Engineer: The target is a helix-turn-helix domain-containing protein from Mycobacteriaceae, possibly just one domain of it. The site is a mostly helical surface with adjoining loops, and the binder is an antibody Fv.

Target sequence: MTDTIAVTATDPDTEAVDEVLGREEAANYLKISLPTFMDLIKRGELRAAKVGRQWRIKRSWIEEYLENAAAASA

Starting Fv: VH: QVQLQESGPGLVKPSQTLSLTCSFSGFSLDIIQGALGWIRQPSGKGLEWLAHITREDEKYYNPSLKSRLTISKDTSKNQVSLKITSVTAADTAVYFCARGFEVPLRFFSWGQGTLVTVSS VL: DIQMTQSTSSLSASVGDRVTITCRASQSIRNELNWYQQKPGKAVKLLIYWTSRLKSGVPSRFSGSGSGTDYTLTISSLQQEDFATYFCQQDYSDPVTFGQGTKLEIK

This is the structural model for those sequences.
């Protein structure tokens, strides 16, 4: 429970929470299918960590993917 | 280079339909979260989001104007269009076309805008 | 709708000044806030997204901070090219809304 509400002991007024998502949550955030999302990871286009059997994707890694894809599209 | 350029009628009479076109180049529409949108600015005032369209052709409208707005895109012509029906003086503004990410919605490439005046 | 308020519509400053522009949301927007720069005759430019993330190519003298309802844009040492109008924009809730702008002028 503590990990979901004001989880850092630092100053919450300066905090932008870098949420951690599972693979289904991350695919939904991007509005793409889970297979498509997993392909992005396999191709190294989107950073992800596997902790045990669980996938962990930080929102900041999703934002970096988006910025890089937009730049590459030009 | 990335470019967006708005084209509009300049002057529209009240009750008529305002039609705007944005021609764009220098980028692929087919990126995840990619969106094209319209934002307007009345003289000396703030910015108002009007509509955006996604790469999947999903269309989103500002609820305050939704019944009067139609957004569409023609990917073969690299164009996105906006129509506003039943215009009044309140629709006088500079109209911007912009490229962004759809969720969360933000616009990272903008045209220079086109002025539309609604006057008798 | 979430109202975004920039209480200062115009601000005078000199080259080299530290400038702070404020933006207040009518409800918490959980750091879902962007900053834009507008100059006459030029395309609007996204400076900062997600409260504090600098868009690529934006000078490091620009920074953003805030949480809840209160957000700030800071220019640490004002340059000649920074005189412009600055808008905040929330992307927490539809419809996305902008502040009315703060015009930064030469003193």

Analyst: All structures and outcomes here are computed from modelled interfaces rather than measured. H: and L: mark the binder's heavy and light chains, unprefixed residues belong to the target, and numbering runs sequentially along each chain.

Engineer: The first trial combines H:E56D and L:N31G. What happens?

Analyst: Predicted binding is improved, and both substitutions enter the running best. L:Asn31 in CDR-L1 rested against Ala16, which glycine only grazes, but L:Gly68 gains a backbone hydrogen bond with Thr14. Removing the side chain may let that target loop settle closer. H:56 in CDR-H2 has no steady contact in either form, though its contribution cannot be excluded.

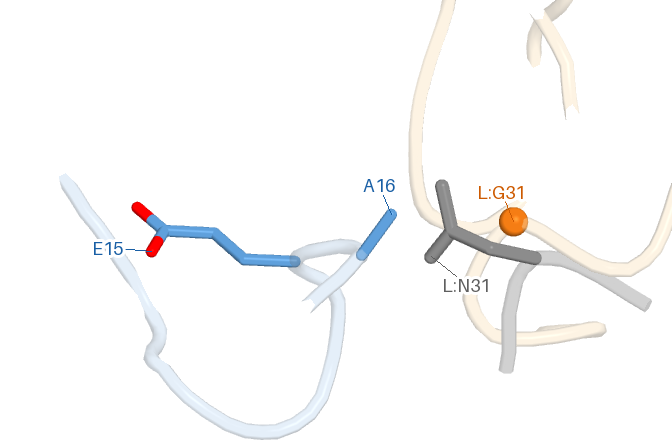
L:N31G beside Glu15 and Ala16, with the old side chain gray, the new one orange and target residues blue. Dashes in these pictures mark polar contacts in a single prediction; the description keeps to bonds found in a majority of the models.

Engineer: What about H:E58W with L:K55R?

Analyst: That is a large predicted loss. Tryptophan gives up the salt bridge from H:Glu58 in CDR-H2 to Lys31 and finds no steady partner. In CDR-L2, arginine keeps the salt bridge to Glu67 but lacks the packing L:Lys55 provided. New contact between H:Gln33 and Leu30 apparently cannot compensate.

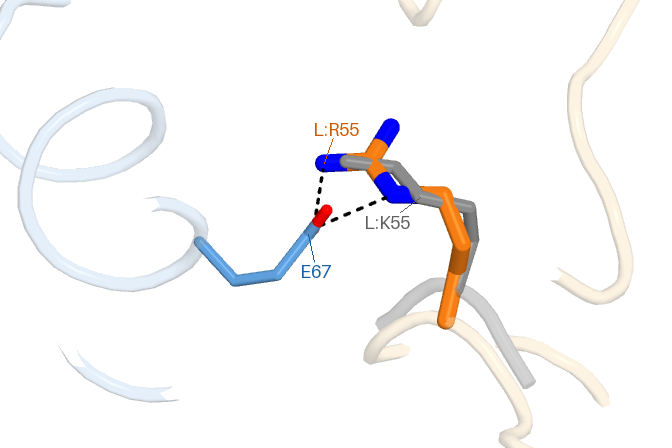
L:K55R next to target Glu67.

Engineer: And H:I31M with L:G31S?

Analyst: The pair is computed to be strongly unfavorable. H:Ile31 in CDR-H1 sat against Ala70, while L:Gly31 skimmed Ala16. A longer methionine or an added serine side chain might crowd these spots, but the variant cannot be placed reliably on the target.

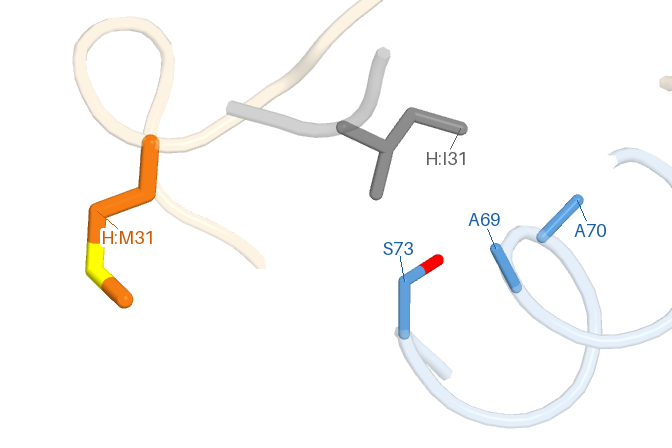
H:I31M overlaid on the earlier pose, near Ala69, Ala70 and Ser73.

Engineer: How do H:R55M and H:P104Y fare?

Analyst: The modelled interface deteriorates sharply. H:Arg55 in CDR-H2 only brushed target Ile32, as H:Pro104 in CDR-H3 did Tyr29, Arg59 and Glu63. Such light contacts do not explain the result, and the new arrangement is uncertain.

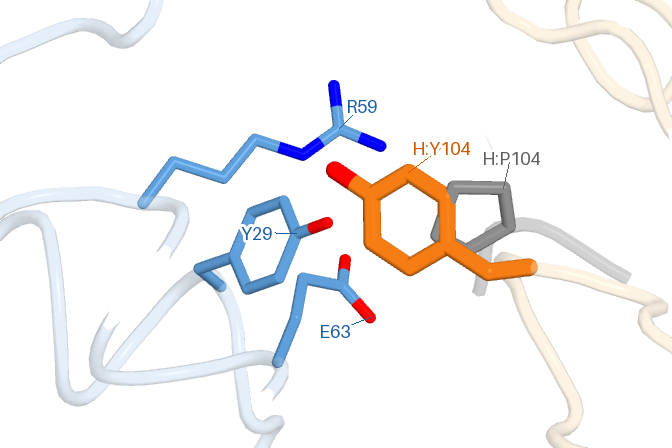
H:P104Y superimposed on the earlier pose, with Tyr29, Arg59 and Glu63.

Engineer: Next comes H:S28V with H:E58R.

Analyst: They are predicted to destabilize the complex greatly, leaving no trustworthy pose. H:Ser28 in CDR-H1 bonded to Ser73 through its backbone, which valine could in principle also do. Arginine at H:58 puts a positive charge where glutamate paired with Lys31. As with tryptophan there, losing that pair is a plausible cause.

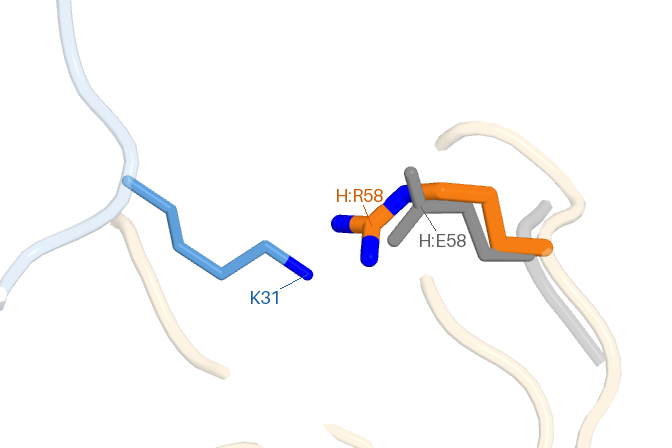
H:E58R laid onto the earlier pose beside Lys31.

Engineer: What follows from H:F108Y and L:R30L?

Analyst: Predicted binding is much reduced, and the new contacts are unresolved. H:Phe108 in CDR-H3 lay against Ala70, where an added hydroxyl may fit poorly. L:Arg30 in CDR-L1 skirted the loop from Asp13 to Ala16, so leucine may forfeit an attraction to that acidic stretch.

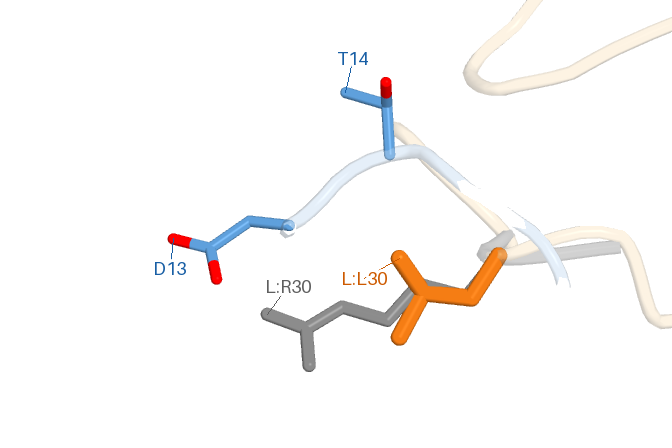
L:R30L overlaid on the earlier pose, near Asp13 and Thr14.

Engineer: Suppose the substitutions are L:R30Y and L:K55Q.

Analyst: The predicted loss is large. Both remove positive charges, one near Asp13 and Glu15, the other paired with Glu67. Poorer charge complementarity is a reasonable inference, although there is no dependable structure to check it against.

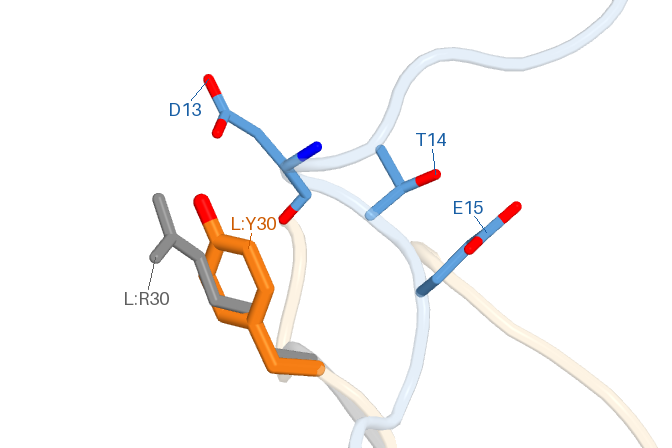
L:R30Y placed on the earlier pose, with Asp13, Thr14 and Glu15.

Engineer: What do H:S28G and L:W50N do?

Analyst: They are computed to be highly unfavorable, with no settled binding geometry. L:Trp50 in CDR-L2 spread across Asp18, Arg59, Ser60 and Glu63, a surface asparagine is probably too small to cover. Glycine at H:28 could also loosen the backbone that meets Ser73.

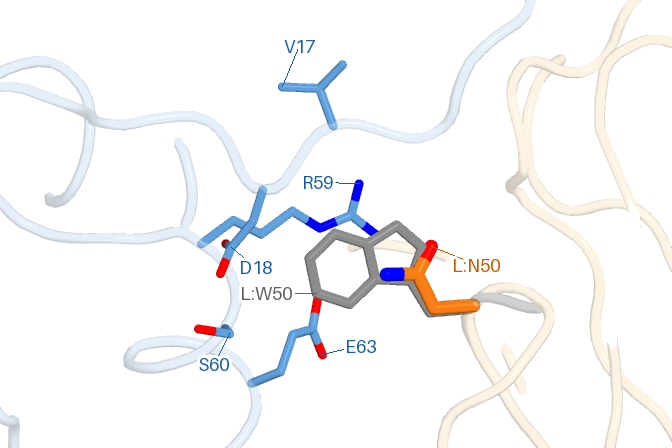
L:W50N on the earlier pose, among Val17, Asp18, Arg59, Ser60 and Glu63.

Engineer: And H:E102T together with L:E32D?

Analyst: Predicted binding is essentially unchanged, so the running best stays. The shorter aspartate in CDR-L1 still pairs with Arg59. Threonine in CDR-H3 drops the packing and salt bridge H:Glu102 made with Lys31. The H:Glu58 bridge goes too, as do the hydrogen bonds to Tyr29 and Thr14. New packing of H:Ile31 on Ala69 and H:Gln33 on Leu30 may offset this. Lost pairing with Lys31 therefore seems insufficient by itself to explain the H:58 trials.

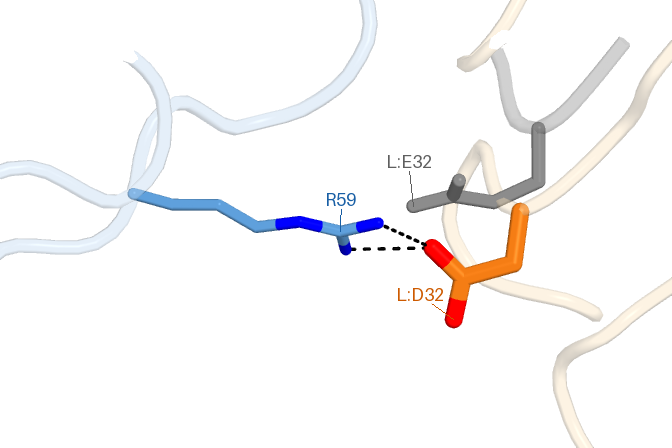
L:E32D beside target Arg59.

Engineer: How about H:F108M with L:R53L?

Analyst: The modelled interface deteriorates severely, and no reliable placement emerges. Methionine replaces the ring that met Ala70, while leucine removes a CDR-L2 charge at the fringe of Asp18 and Ser60. Either could be responsible.

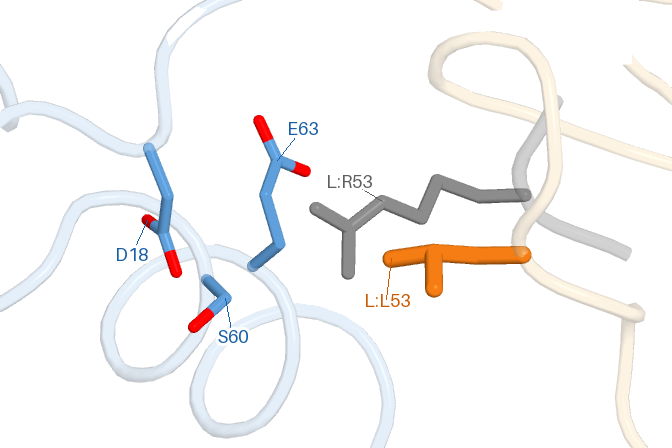
L:R53L with Asp18, Ser60 and Glu63.

Engineer: What is the outcome for H:F101M and L:R30W?

Analyst: Predicted binding is greatly reduced. H:Phe101 in CDR-H3 covered Leu66, Glu67 and Ala70, and flexible methionine may cover that helix less well, though the variant's pose is uncertain. Tryptophan at L:30, like leucine and tyrosine, removes the charge beside the acidic loop, but none was tried alone.

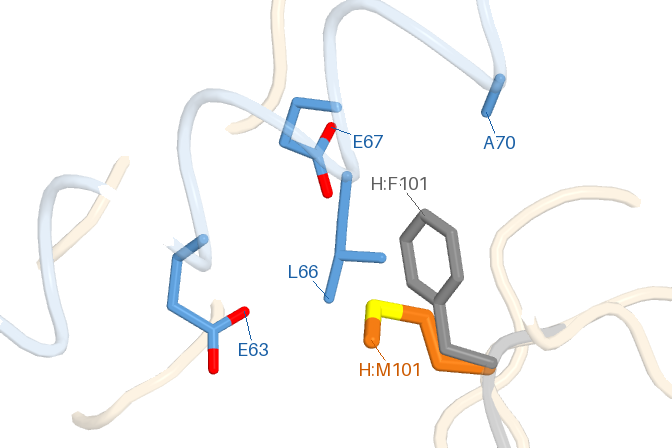
H:F101M overlaid on the earlier pose, against Glu63, Leu66, Glu67 and Ala70.

Engineer: What about H:P104R with L:D91S?

Analyst: That is a large predicted gain, and both join the running best. Arginine sits near Arg59, a like charge, and L:91 in CDR-L3 has no steady target contact before or after, so the direct contacts do not explain it. Nearby, H:Val103 now packs against Tyr29. H:Gln33 gains packing on Leu30 and moves its hydrogen bond from the Tyr29 backbone to that of Leu30, while H:Glu102 keeps only its salt bridge with Lys31. The pair may let CDR-H3 reseat, but neither substitution can be credited alone.

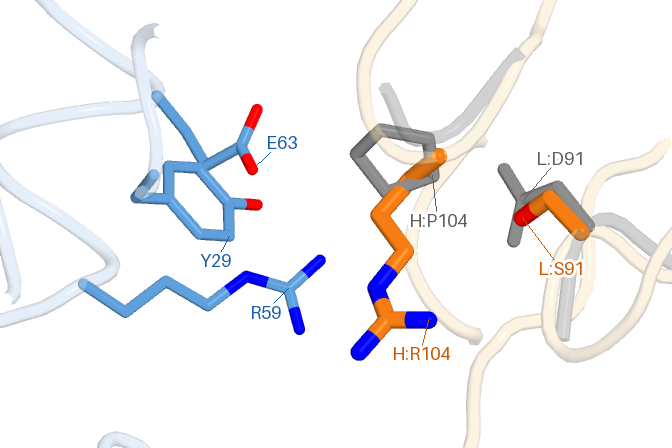
H:P104R and L:D91S, with Tyr29, Arg59 and Glu63.

Engineer: From there, what do L:W50E and L:K55R give?

Analyst: They are predicted to destabilize the complex substantially. Glutamate contacts Arg59 and forms a salt bridge with it, but sacrifices the ring's broad coverage and approaches negatively charged Glu63. L:Arg55 again pairs with Glu67 without packing on it. H:Arg104 gains contact with Arg59, while CDR-H1 loses its contacts with Ser73 and Leu40. An extra salt bridge seems a poor trade for that much fit.

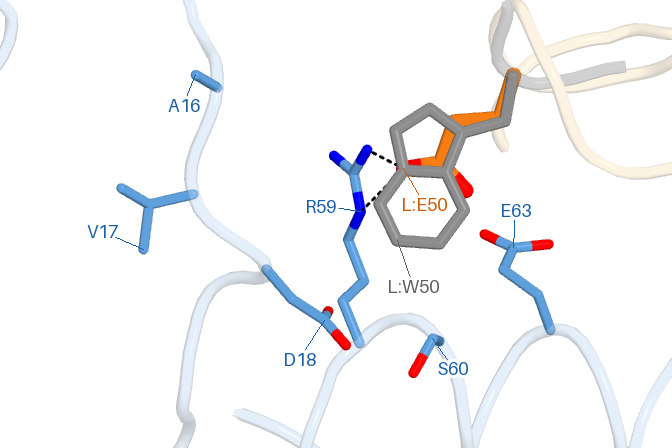
L:W50E among Ala16, Val17, Asp18, Arg59, Ser60 and Glu63.

Engineer: And L:E32D with L:W50D?

Analyst: This is computed to be very unfavorable. L:Asp50 loses the tryptophan's packing and lies near Glu63, and L:Asp32 now fails to pair with Arg59, although H:Arg104 packs there. Every smaller, polar replacement at L:50 accompanies a large predicted loss, suggesting that the broad ring matters.

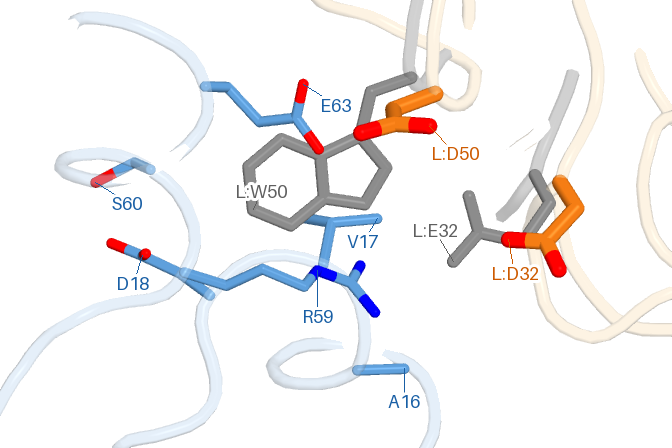
L:W50D and L:E32D near Asp18, Arg59, Ser60 and Glu63.

Engineer: How do H:R99F and H:F108L compare?

Analyst: Predicted binding is reduced. In CDR-H3, phenylalanine cannot supply the hydrogen bond H:Arg99 gave Ser73, and leucine only grazes Glu67 and Ala70, where H:Phe108 packed on the alanine. The H:Ser28 bond to Ser73 also disappears, so the hold on this helix end probably loosens.

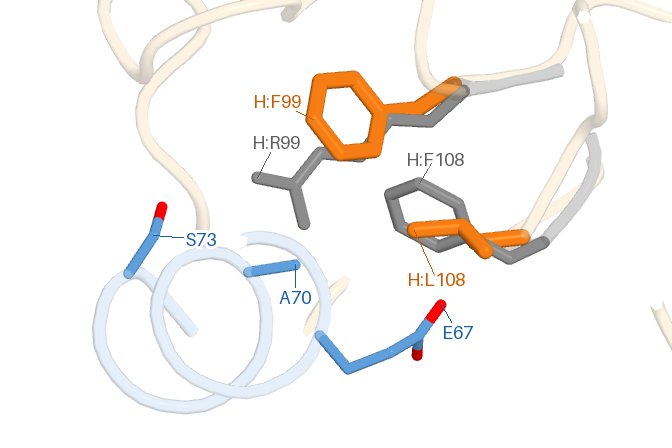
H:F108L and H:R99F beside Glu67, Ala70 and Ser73.

Engineer: What happens with H:Q33L and H:R106H?

Analyst: The modelled interface deteriorates. Leucine in CDR-H1 keeps contact with Leu30 and Leu66 and adds Lys31, but cannot hydrogen-bond to the Leu30 backbone. Histidine in CDR-H3, shorter and mostly neutral, loses the salt bridges to Glu63 and Glu67. L:Tyr49 and L:Ser56 gain hydrogen bonds to Glu67 and H:Val103 reaches Lys31, while other heavy-chain contacts with Ser73, Leu40 and Glu67 lapse. The additions apparently fall short of replacing what is lost.

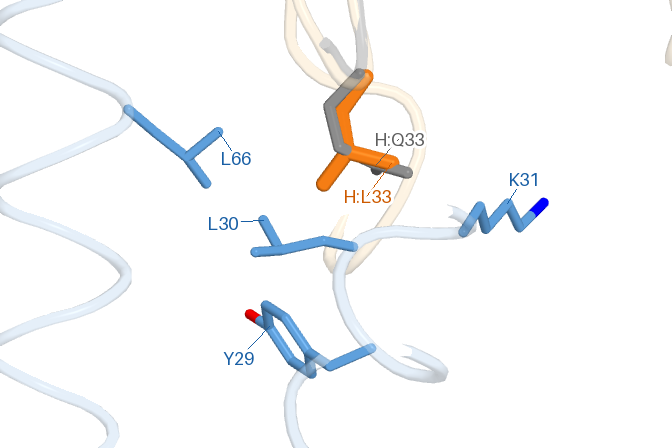
H:Q33L with Tyr29, Leu30, Lys31 and Leu66.

Engineer: And H:I32L with L:E32D?

Analyst: The result is a large predicted loss. H:Ile32 in CDR-H1 nestled among target Leu30, Ile32, Leu40 and Tyr65, whereas leucine reaches only Ile32 and Tyr65. L:Asp32 keeps the Arg59 bridge, and H:Arg104 gains packing on Tyr29. Leucine's different branching is thus the likelier cause, though it is not isolated.

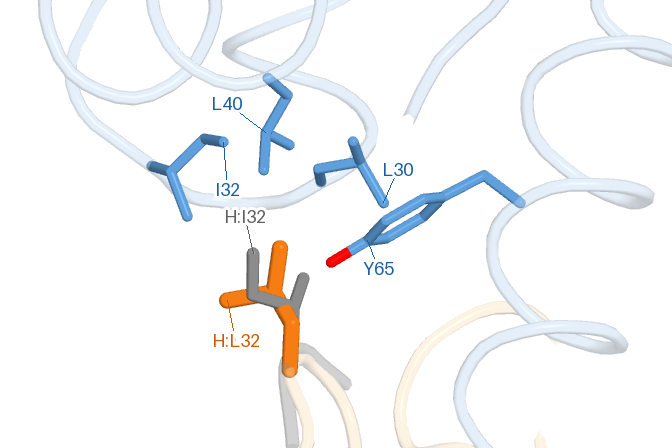
H:I32L among target Leu30, Ile32, Leu40 and Tyr65.

Engineer: Which design comes out best overall?

Analyst: The one carrying H:E56D, H:P104R, L:N31G and L:D91S, whose predicted binding is greatly improved over the start.

Its sequence: VH: QVQLQESGPGLVKPSQTLSLTCSFSGFSLDIIQGALGWIRQPSGKGLEWLAHITRDDEKYYNPSLKSRLTISKDTSKNQVSLKITSVTAADTAVYFCARGFEVRLRFFSWGQGTLVTVSS VL: DIQMTQSTSSLSASVGDRVTITCRASQSIRGELNWYQQKPGKAVKLLIYWTSRLKSGVPSRFSGSGSGTDYTLTISSLQQEDFATYFCQQSYSDPVTFGQGTKLEIK

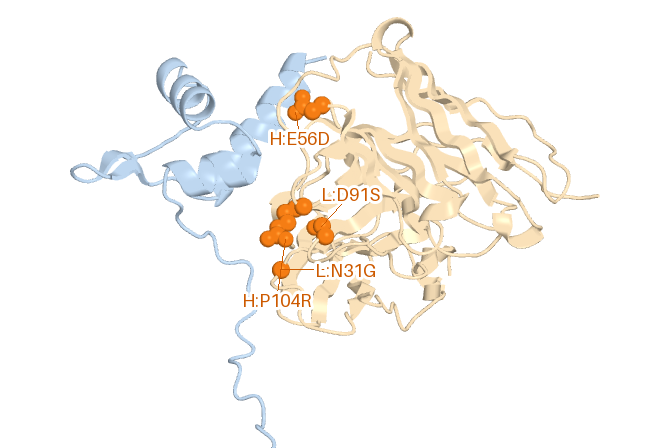
The final complex, with the target pale blue, the binder pale orange and side chains that differ from the start as orange spheres.

Engineer: So what does this target want from a binder?

Analyst: With the caveat that substitutions came in pairs, the predictions favor isoleucine at H:32 in the hydrophobic patch, phenylalanines at H:101 and H:108 around Ala70, and tryptophan at L:50 across Arg59 and Glu63. Around these they favor H:Arg106 and L:Lys55 facing the helix's glutamates, an acid at L:32 for Arg59, and hydrogen-bond donors at H:33 and H:99. They also prefer L:Gly31 with H:Asp56, and H:Arg104 with L:Ser91, while the acid at H:102 appears replaceable. They disfavor shrinking the aromatics, putting an acid beside Glu63, removing positive charges near the acidic loop, and assuming that a similar side chain will pack the same way.